The target was a bacterial DUF2949 domain-containing protein: MNNYVSREMIIYLFNVLGLDESTIELGIKLSLKNNTPLPILLWSYGMLTIEELDKLYSFLFQKMD

The starting nanobody, numbered sequentially along its chain, was: QVQLQESGGGSVQPGGSLTLSCAASGYDFFFHSMGWFRQAPGKENEGVAAISMLGSSTTYADSVKGRFTISRDNAKDTVYLRMNSLKPEDTAIYYCASGLLSLSSLEGYKYWGQGTQVTVSS

Predicted structure:
């Protein structure tokens, strides 16, 4: 997948942050259409709090190590 | 090279069970909805079961509800169809198919397997 959407993002959103799959699927479609990172898009639509957004990116940076 | 490889087909008596597997390679399986389709001789291809990317949504044809269970293992890039209480009318070639995100029609499935034969007869 591209830099806007990754498997790790989706797993965290679903398993840790508890977003339902239909919300994630819509977010993926919009992210790819609009060339906007999925976490930022979800946050901008009110589907994530800023705290949840921060947790997700902290997780992703640790996985990149 | 995209490949969907079905396995697990065969012959069973009515009331029997089979589990079909479909191993995917050559593309990013995780992001795709997966479906099982079947075609009996002289009949049109019909949808049997489908499962969403994360597995939280499944759909079934009315003729198989309660008897068939679709599942997926995203760590193994594999989708399964557990078939119980098989009937002669379930005899068909079963195809695994892969599409993008929550597609409900044949047009939305881009990748198709070669098929595996299931025969139910006494």
């Amino acid at each position: 997948m591209n830099n806007y959407v990754s498997r790790e993002m989706i797993i965290y959103l679903f398993n840790v942050l508890g977003l339902d799959e239909s919300t994630i699927e819509l977010g993926i479609k919009l992210s790819l259409k609009n060339n906007t990172p999925l976490p930022i898009l979800l946050w901008s639509y009110g589907m994530l709090t800023i705290e949840e957004l921060d947790k997700l990116y902290s997780f992703l940076f640790q996985k990149m190590d | 090279q995209v490949q969907l490889q079905e396995s697990g087909g065969g012959s069973v008596q009515p009331g029997g069970s089979l589990t079909l597997s479909c191993a995917a390679s050559g593309y990013d399986f995780f992001f795709h909805s997966m479906g099982w389709f079947r075609q009996a001789p002289g009949k049109e291809n019909e949808g049997v079961a489908a499962i969403s990317m994360l597995g939280s949504s499944t759909t079934y044809a009315d003729s198989v509800k309660g008897r068939f269970t679709i599942s997926r293992d995203n760590a193994k890039d594999t989708v399964y169809l557990r078939m119980n209480s098989l009937k002669p009318e379930d005899t068909a070639i079963y195809y695994c198919a892969s599409g993008l995100l929550s597609l409900s029609s044949l047009e939305g499935y881009k990748y198709w397997g070669q098929g595996t034969q299931v025969t139910v007869s006494s």

All structures and effects on binding were computed, and none was tested experimentally.

## Step 1: Met53 and Ser104

Binder Met53, which lay against target Ile10 and Ile28, was changed to Phe, and Ser104, which had no stable contact, to Gly. With the starting design as the baseline, predicted affinity was about unchanged, so that design remained the current lead. Phe53 kept the backbone hydrogen bond to target Glu21 but packed against Glu21, Glu25 and Ile28, perhaps an even trade.

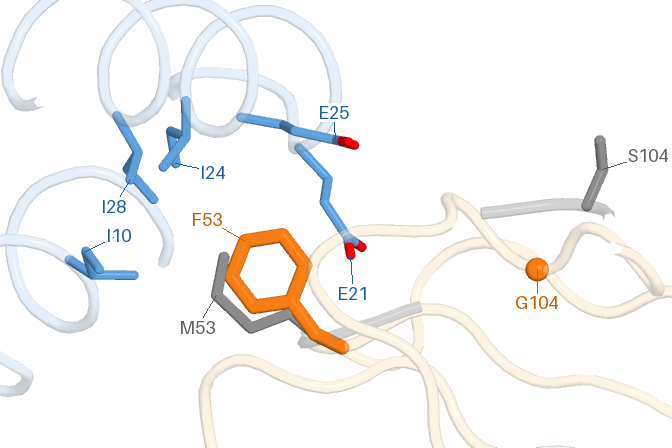
Met53 to Phe and Ser104 to Gly, with old side chains gray, new ones orange, and target residues including Ile10, Glu21 and Ile28 blue. Each close-up shows one of several predicted models, with close polar atoms joined by dashes; a bond that most other predictions lack is treated as absent in the text.

## Step 2: Asp28 and Phe30

Asp28 to Gly and Phe30 to Tyr altered, respectively, a salt-bridge partner of target Arg7 and a ring resting on Arg7, Ile10 and Ile11. The variant likely ranked below the current lead as a binder. It could not be placed reliably, although losing the charge pair or burying a hydroxyl could have been costly.

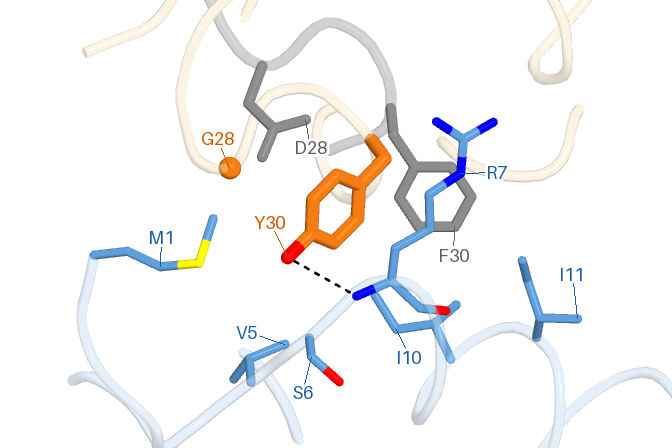
Asp28 to Gly and Phe30 to Tyr, with target Arg7, Ile10 and Ile11.

## Step 3: Phe31 and Ser56

Binder Phe31, touching target Met1, Ser6, Arg7 and Ile10, became Leu, while Ser56, hydrogen-bonded to target Glu21, became Arg. Compared with the current lead, the variant showed a predicted loss of affinity. Its binding geometry was uncertain, but a positive charge near glutamate apparently did not compensate for what was removed.

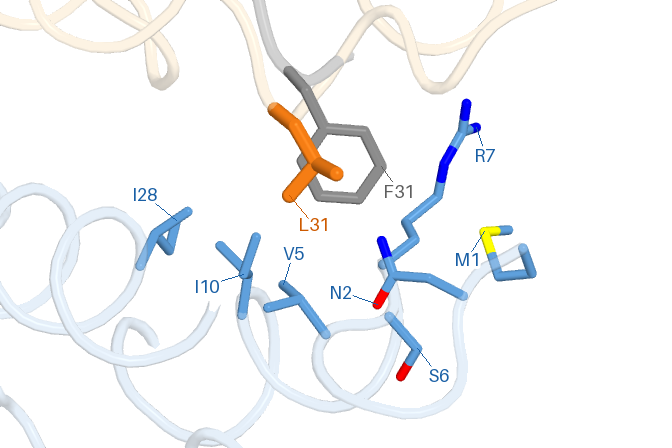
Phe31 to Leu, with target Met1, Ser6, Arg7 and Ile10.

## Step 4: Met53 and Leu54

Met53 to Lys and Leu54 to Lys replaced side chains covering target Ile10, Phe14 and Ile28. When these substitutions were modeled, the complex was destabilized. No dependable arrangement emerged, plausibly because charged groups suit this hydrophobic patch poorly.

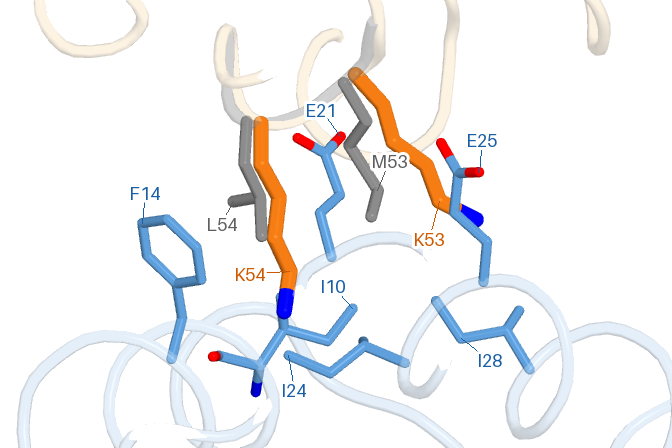
Met53 to Lys and Leu54 to Lys, superimposed on the earlier pose, with target Ile10, Phe14 and Ile28.

## Step 5: Met53 and Gly55

Met53 to Phe, beside target Ile10 and Ile28, was now paired with Gly55 to Ser, at a position that grazed target Glu21. The predicted complex was far more stable, and this variant became the current lead. Phe53 again met target Glu21, Glu25 and Ile28, while Ser55 remained peripheral. These contacts did not explain the contrast with step 1, though serine may have restrained the loop.

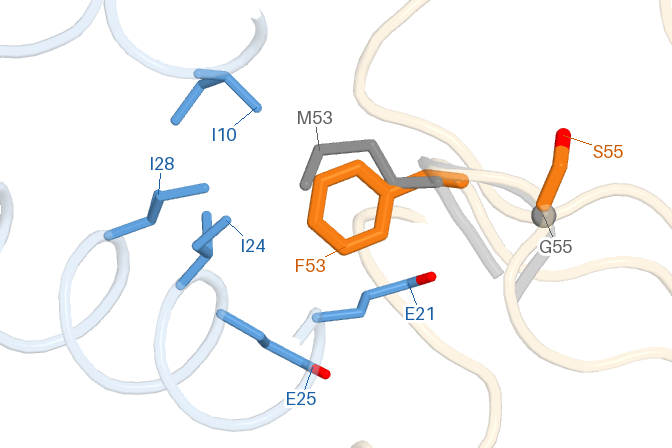
Met53 to Phe and Gly55 to Ser, with target Glu21, Glu25 and Ile28.

## Step 6: Phe53 and Leu101

Phe53 to Pro and Leu101 to Tyr changed residues that together spanned target Glu21, Glu25, Ile28 and Lys29. Against the current lead, they sharply lowered predicted affinity. Proline, lacking an amide hydrogen, lost the backbone bond to target Glu21 along with the ring's packing, and Tyr101 missed target Lys29. Either loss could have contributed.

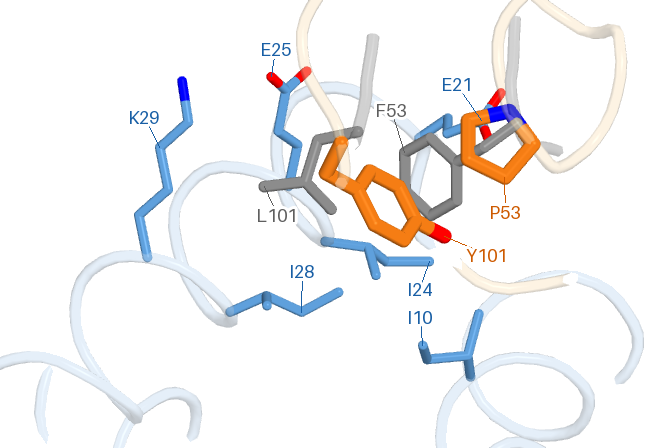
Phe53 to Pro and Leu101 to Tyr, with target Glu21, Ile28 and Lys29.

## Step 7: Leu100 and Leu103

Leu100 to Phe and Leu103 to Gly replaced CDR3 residues without persistent target contacts. The variant likely ranked above the current lead as a binder, and succeeded it. Phe100 reached target Met1 and Leu32, while the backbones of binder Gly103 and Leu101 hydrogen-bonded to target Glu25 and Lys29, respectively. A larger ring and a more pliable loop may both have improved the fit.

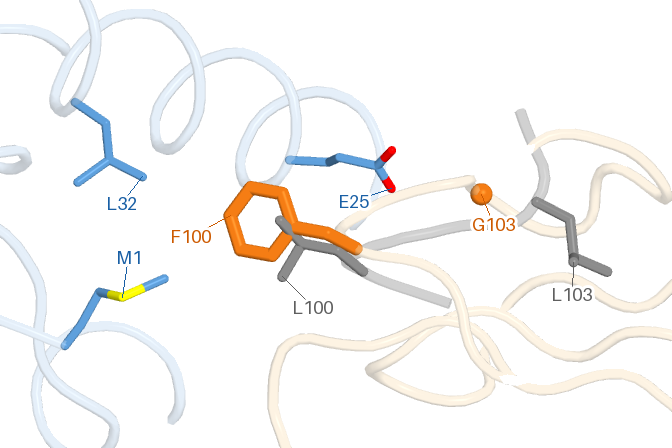
Leu100 to Phe and Leu103 to Gly, with target Met1, Glu25 and Leu32.

## Step 8: Leu54 and Leu101

Binder Leu54, seated against target Ile10, Phe14 and Glu21, became Phe, and Leu101, against target Glu25, Ile28 and Lys29, became His. Relative to the current lead, the variant showed a large loss of computed affinity. Without a trustworthy pose, crowding at position 54 and polarity at 101 remained only possible causes.

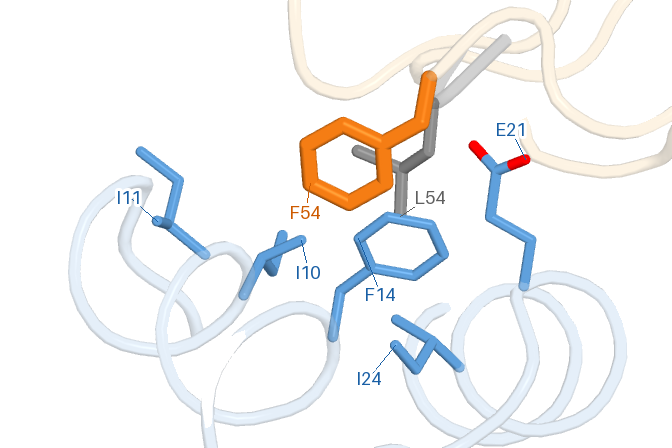
Leu54 to Phe, with target Ile10, Phe14 and Glu21.

## Step 9: Ser57 and Gly103

Ser57 to Ile changed a residue that brushed target Glu21, and Gly103 to Leu one bonded to target Glu25. In the model, the complex was destabilized. Ile57 added no contact, and the backbone bonds to target Glu25 and Lys29 disappeared, suggesting that glycine had helped CDR3 approach the helix.

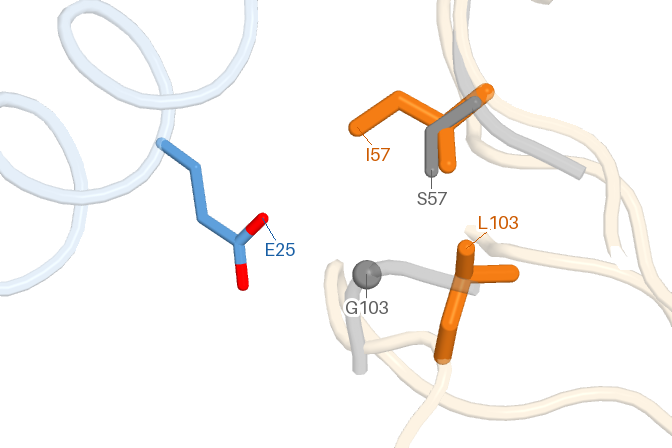
Ser57 to Ile and Gly103 to Leu, with target Glu25.

## Step 10: Ser57 and Leu101

Ser57 to Tyr, at the fringe of target Glu21, accompanied Leu101 to Ile, over target Glu25, Ile28 and Lys29. Following these substitutions, the complex was predicted to be much less stable. Tyr57 packed against target Glu21, but binder residues 53, 101 and 103 all lost contact with target Glu25. Isoleucine's branching near the backbone, or tyrosine's bulk, may have displaced the loops.

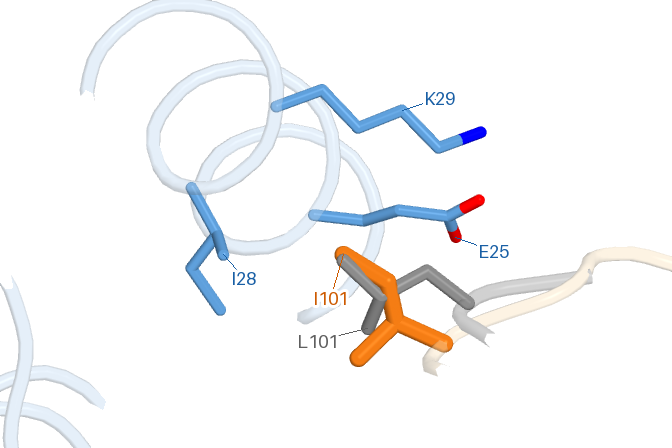
Leu101 to Ile, with target Glu25, Ile28 and Lys29.

## Step 11: Ser52 and Ser56

Ser52 to Arg and Ser56 to Asn replaced hydroxyls hydrogen-bonded to target Glu21. Predicted affinity fell far below the baseline of the current lead. Arg52 formed salt bridges with target Glu21 and Glu25, yet binder Asn56 disengaged and Phe53 lost its backbone bond. The new charge pairs apparently could not replace the compact network around Glu21.

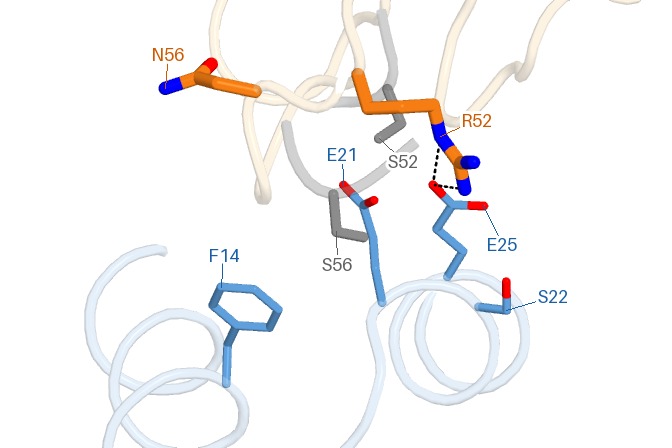
Ser52 to Arg and Ser56 to Asn, with target Phe14, Glu21 and Glu25.

## Step 12: Ser52 and Ser56

The same partners of target Glu21 were changed again, Ser52 to Leu and Ser56 to Thr. This variant was expected to rank far below the current lead as a binder. Its pose was unresolved, but leucine lacks a hydroxyl, and threonine's extra methyl might have crowded the site.

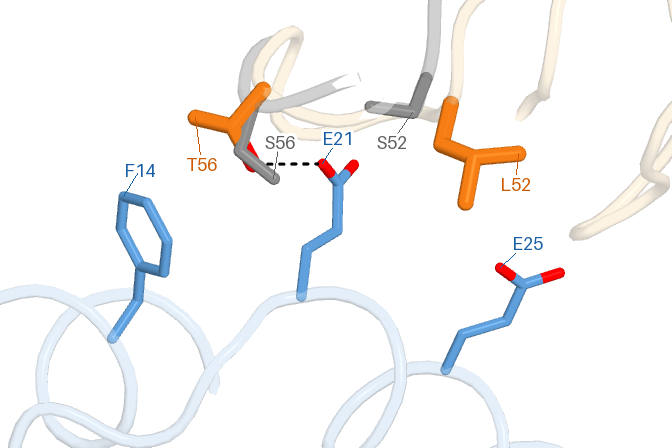
Ser52 to Leu and Ser56 to Thr, with target Phe14, Glu21 and Glu25.

## Step 13: Ser52 and Ser55

Ser52 to Val altered a hydrogen-bond partner of target Glu21, and Ser55 to Ala a residue scarcely touching it. In comparison to the current lead, the variant showed a steep loss of predicted affinity. Val52 rested against the glutamate without bonding, probably leaving its charge less well satisfied. Ala55 stayed marginal, although an effect on loop shape could not be excluded.

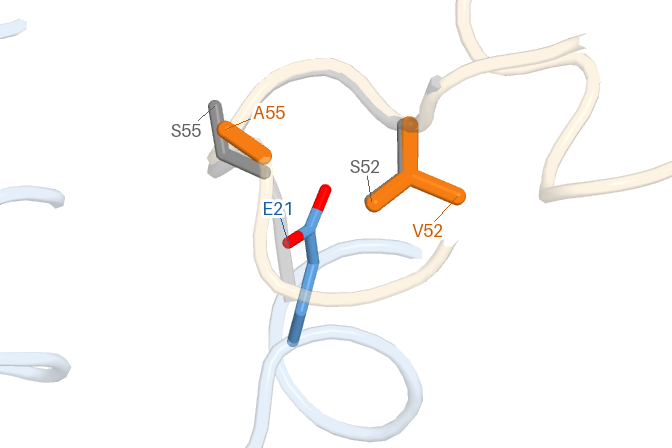
Ser52 to Val and Ser55 to Ala, with target Glu21.

## Step 14: Phe30 and Ser56

Binder Phe30, lying on target Arg7 and Ile10, became Gln, and Ser56, contacting target Phe14 and Glu21, became Thr. When the pair was modeled, the complex was strongly destabilized. No reliable structure resulted. Lost aromatic packing was one plausible cause, and the threonine shared with step 12 was another.

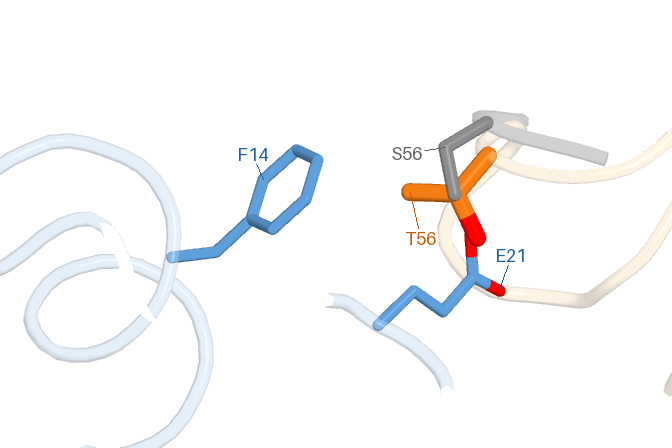
Ser56 to Thr, superimposed on the earlier pose, with target Phe14 and Glu21.

## Step 15: Phe30 and Phe100

Phe30 to Asn replaced the ring on target Arg7 and Ile10, and Phe100 to Met the ring on target Met1 and Leu32. Afterward, the computed complex was far less stable. The new contacts could not be assigned, but a small polar residue at position 30 would probably cover target Ile10 poorly.

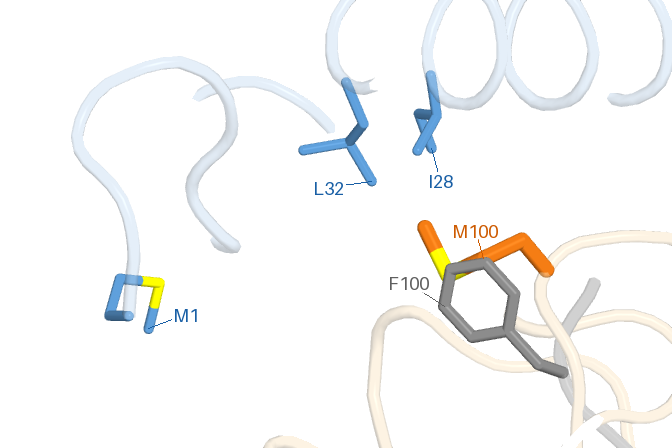
Phe100 to Met, with target Met1, Ile28 and Leu32.

## Step 16: Phe31 and Gly103

Binder Phe31, by now touching target Met1, Val5, Ile10 and Ile28, became Leu, and Gly103, bonded to target Glu25, became Glu. Taking the current lead as the baseline, the pair lowered predicted affinity. Leu31 retained only target Met1, and the salt bridge to target Arg7 was lost. Glu103 made no lasting contact, though binder Ser102 now bonded to target Glu25. As in step 3, leucine may have been too small to replace the ring.

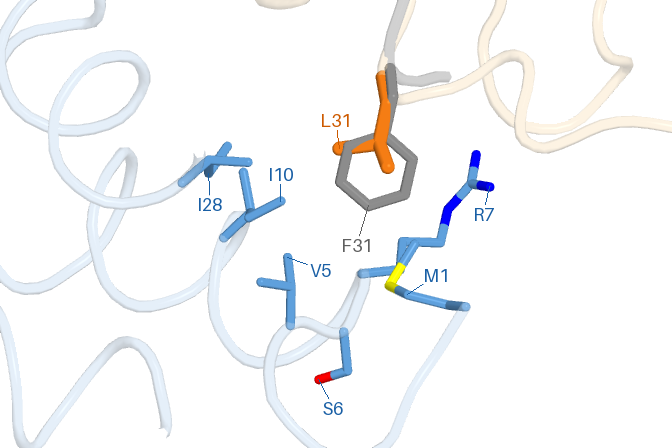
Phe31 to Leu, with target Met1, Val5, Ile10 and Ile28.

## Step 17: Phe31 and Gly99

Phe31 to Tyr modified the ring among target Met1, Val5, Ile10 and Ile28, while Gly99 to Ile changed a residue with no consistent contact. The variant likely ranked above the current lead as a binder and was adopted. Tyr31 kept the same partners, Ile99 gained none, and binder Phe100 released target Leu32, so the contacts did not account for the improvement.

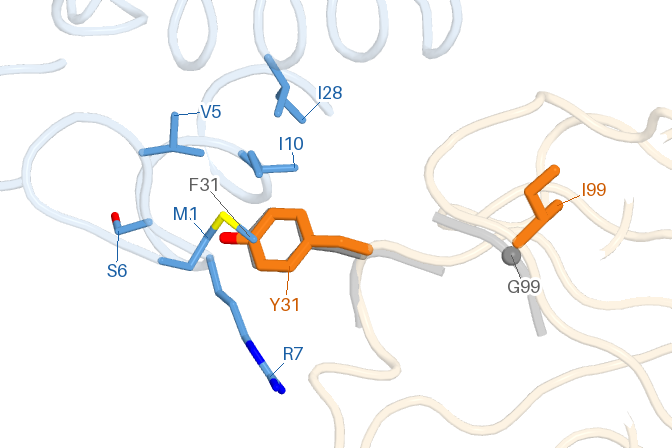
Phe31 to Tyr and Gly99 to Ile, with target Met1, Val5, Ile10 and Ile28.

## Preferences of the target

The best design combined the substitutions of steps 5, 7 and 17 and was predicted to bind far better than the starting nanobody: QVQLQESGGGSVQPGGSLTLSCAASGYDFFYHSMGWFRQAPGKENEGVAAISFLSSSTTYADSVKGRFTISRDNAKDTVYLRMNSLKPEDTAIYYCASIFLSGSSLEGYKYWGQGTQVTVSS

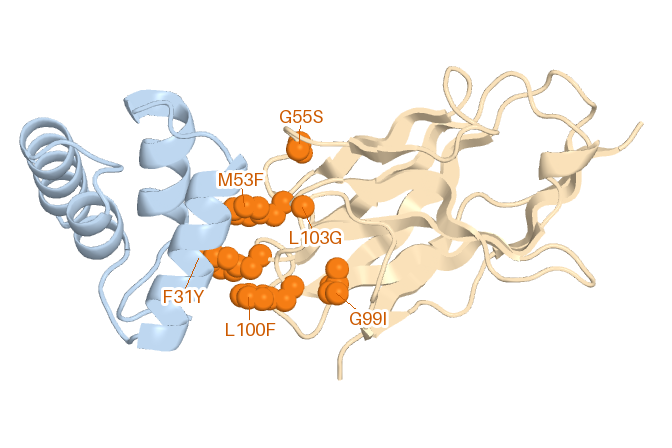
The final complex, with the target pale blue, the binder pale orange and side chains that differ from the start as orange spheres.

The predictions favored a binder that surrounded target Glu21 with small hydrogen-bond donors, namely the hydroxyls of Ser52 and Ser56 and the backbone at positions 53, 54 and 56, with Ser55 alongside. The neighboring hydrophobic surface of the target, including Ile10, Phe14 and Ile28, was best covered by aromatic rings at binder positions 30, 31 and 53 and by leucines at 54 and 101. Binder Asp28 paired with target Arg7, Phe100 covered target Met1, and glycine at 103 appeared to let the CDR3 backbone reach target Glu25 and Lys29.

Because substitutions came in pairs, these individual preferences remained inferences. With that caveat, the models argued against larger residues at binder positions 52, 56 and 57, proline at 53, charged or small polar groups over the hydrophobic surface, and leucine in place of the ring at 31.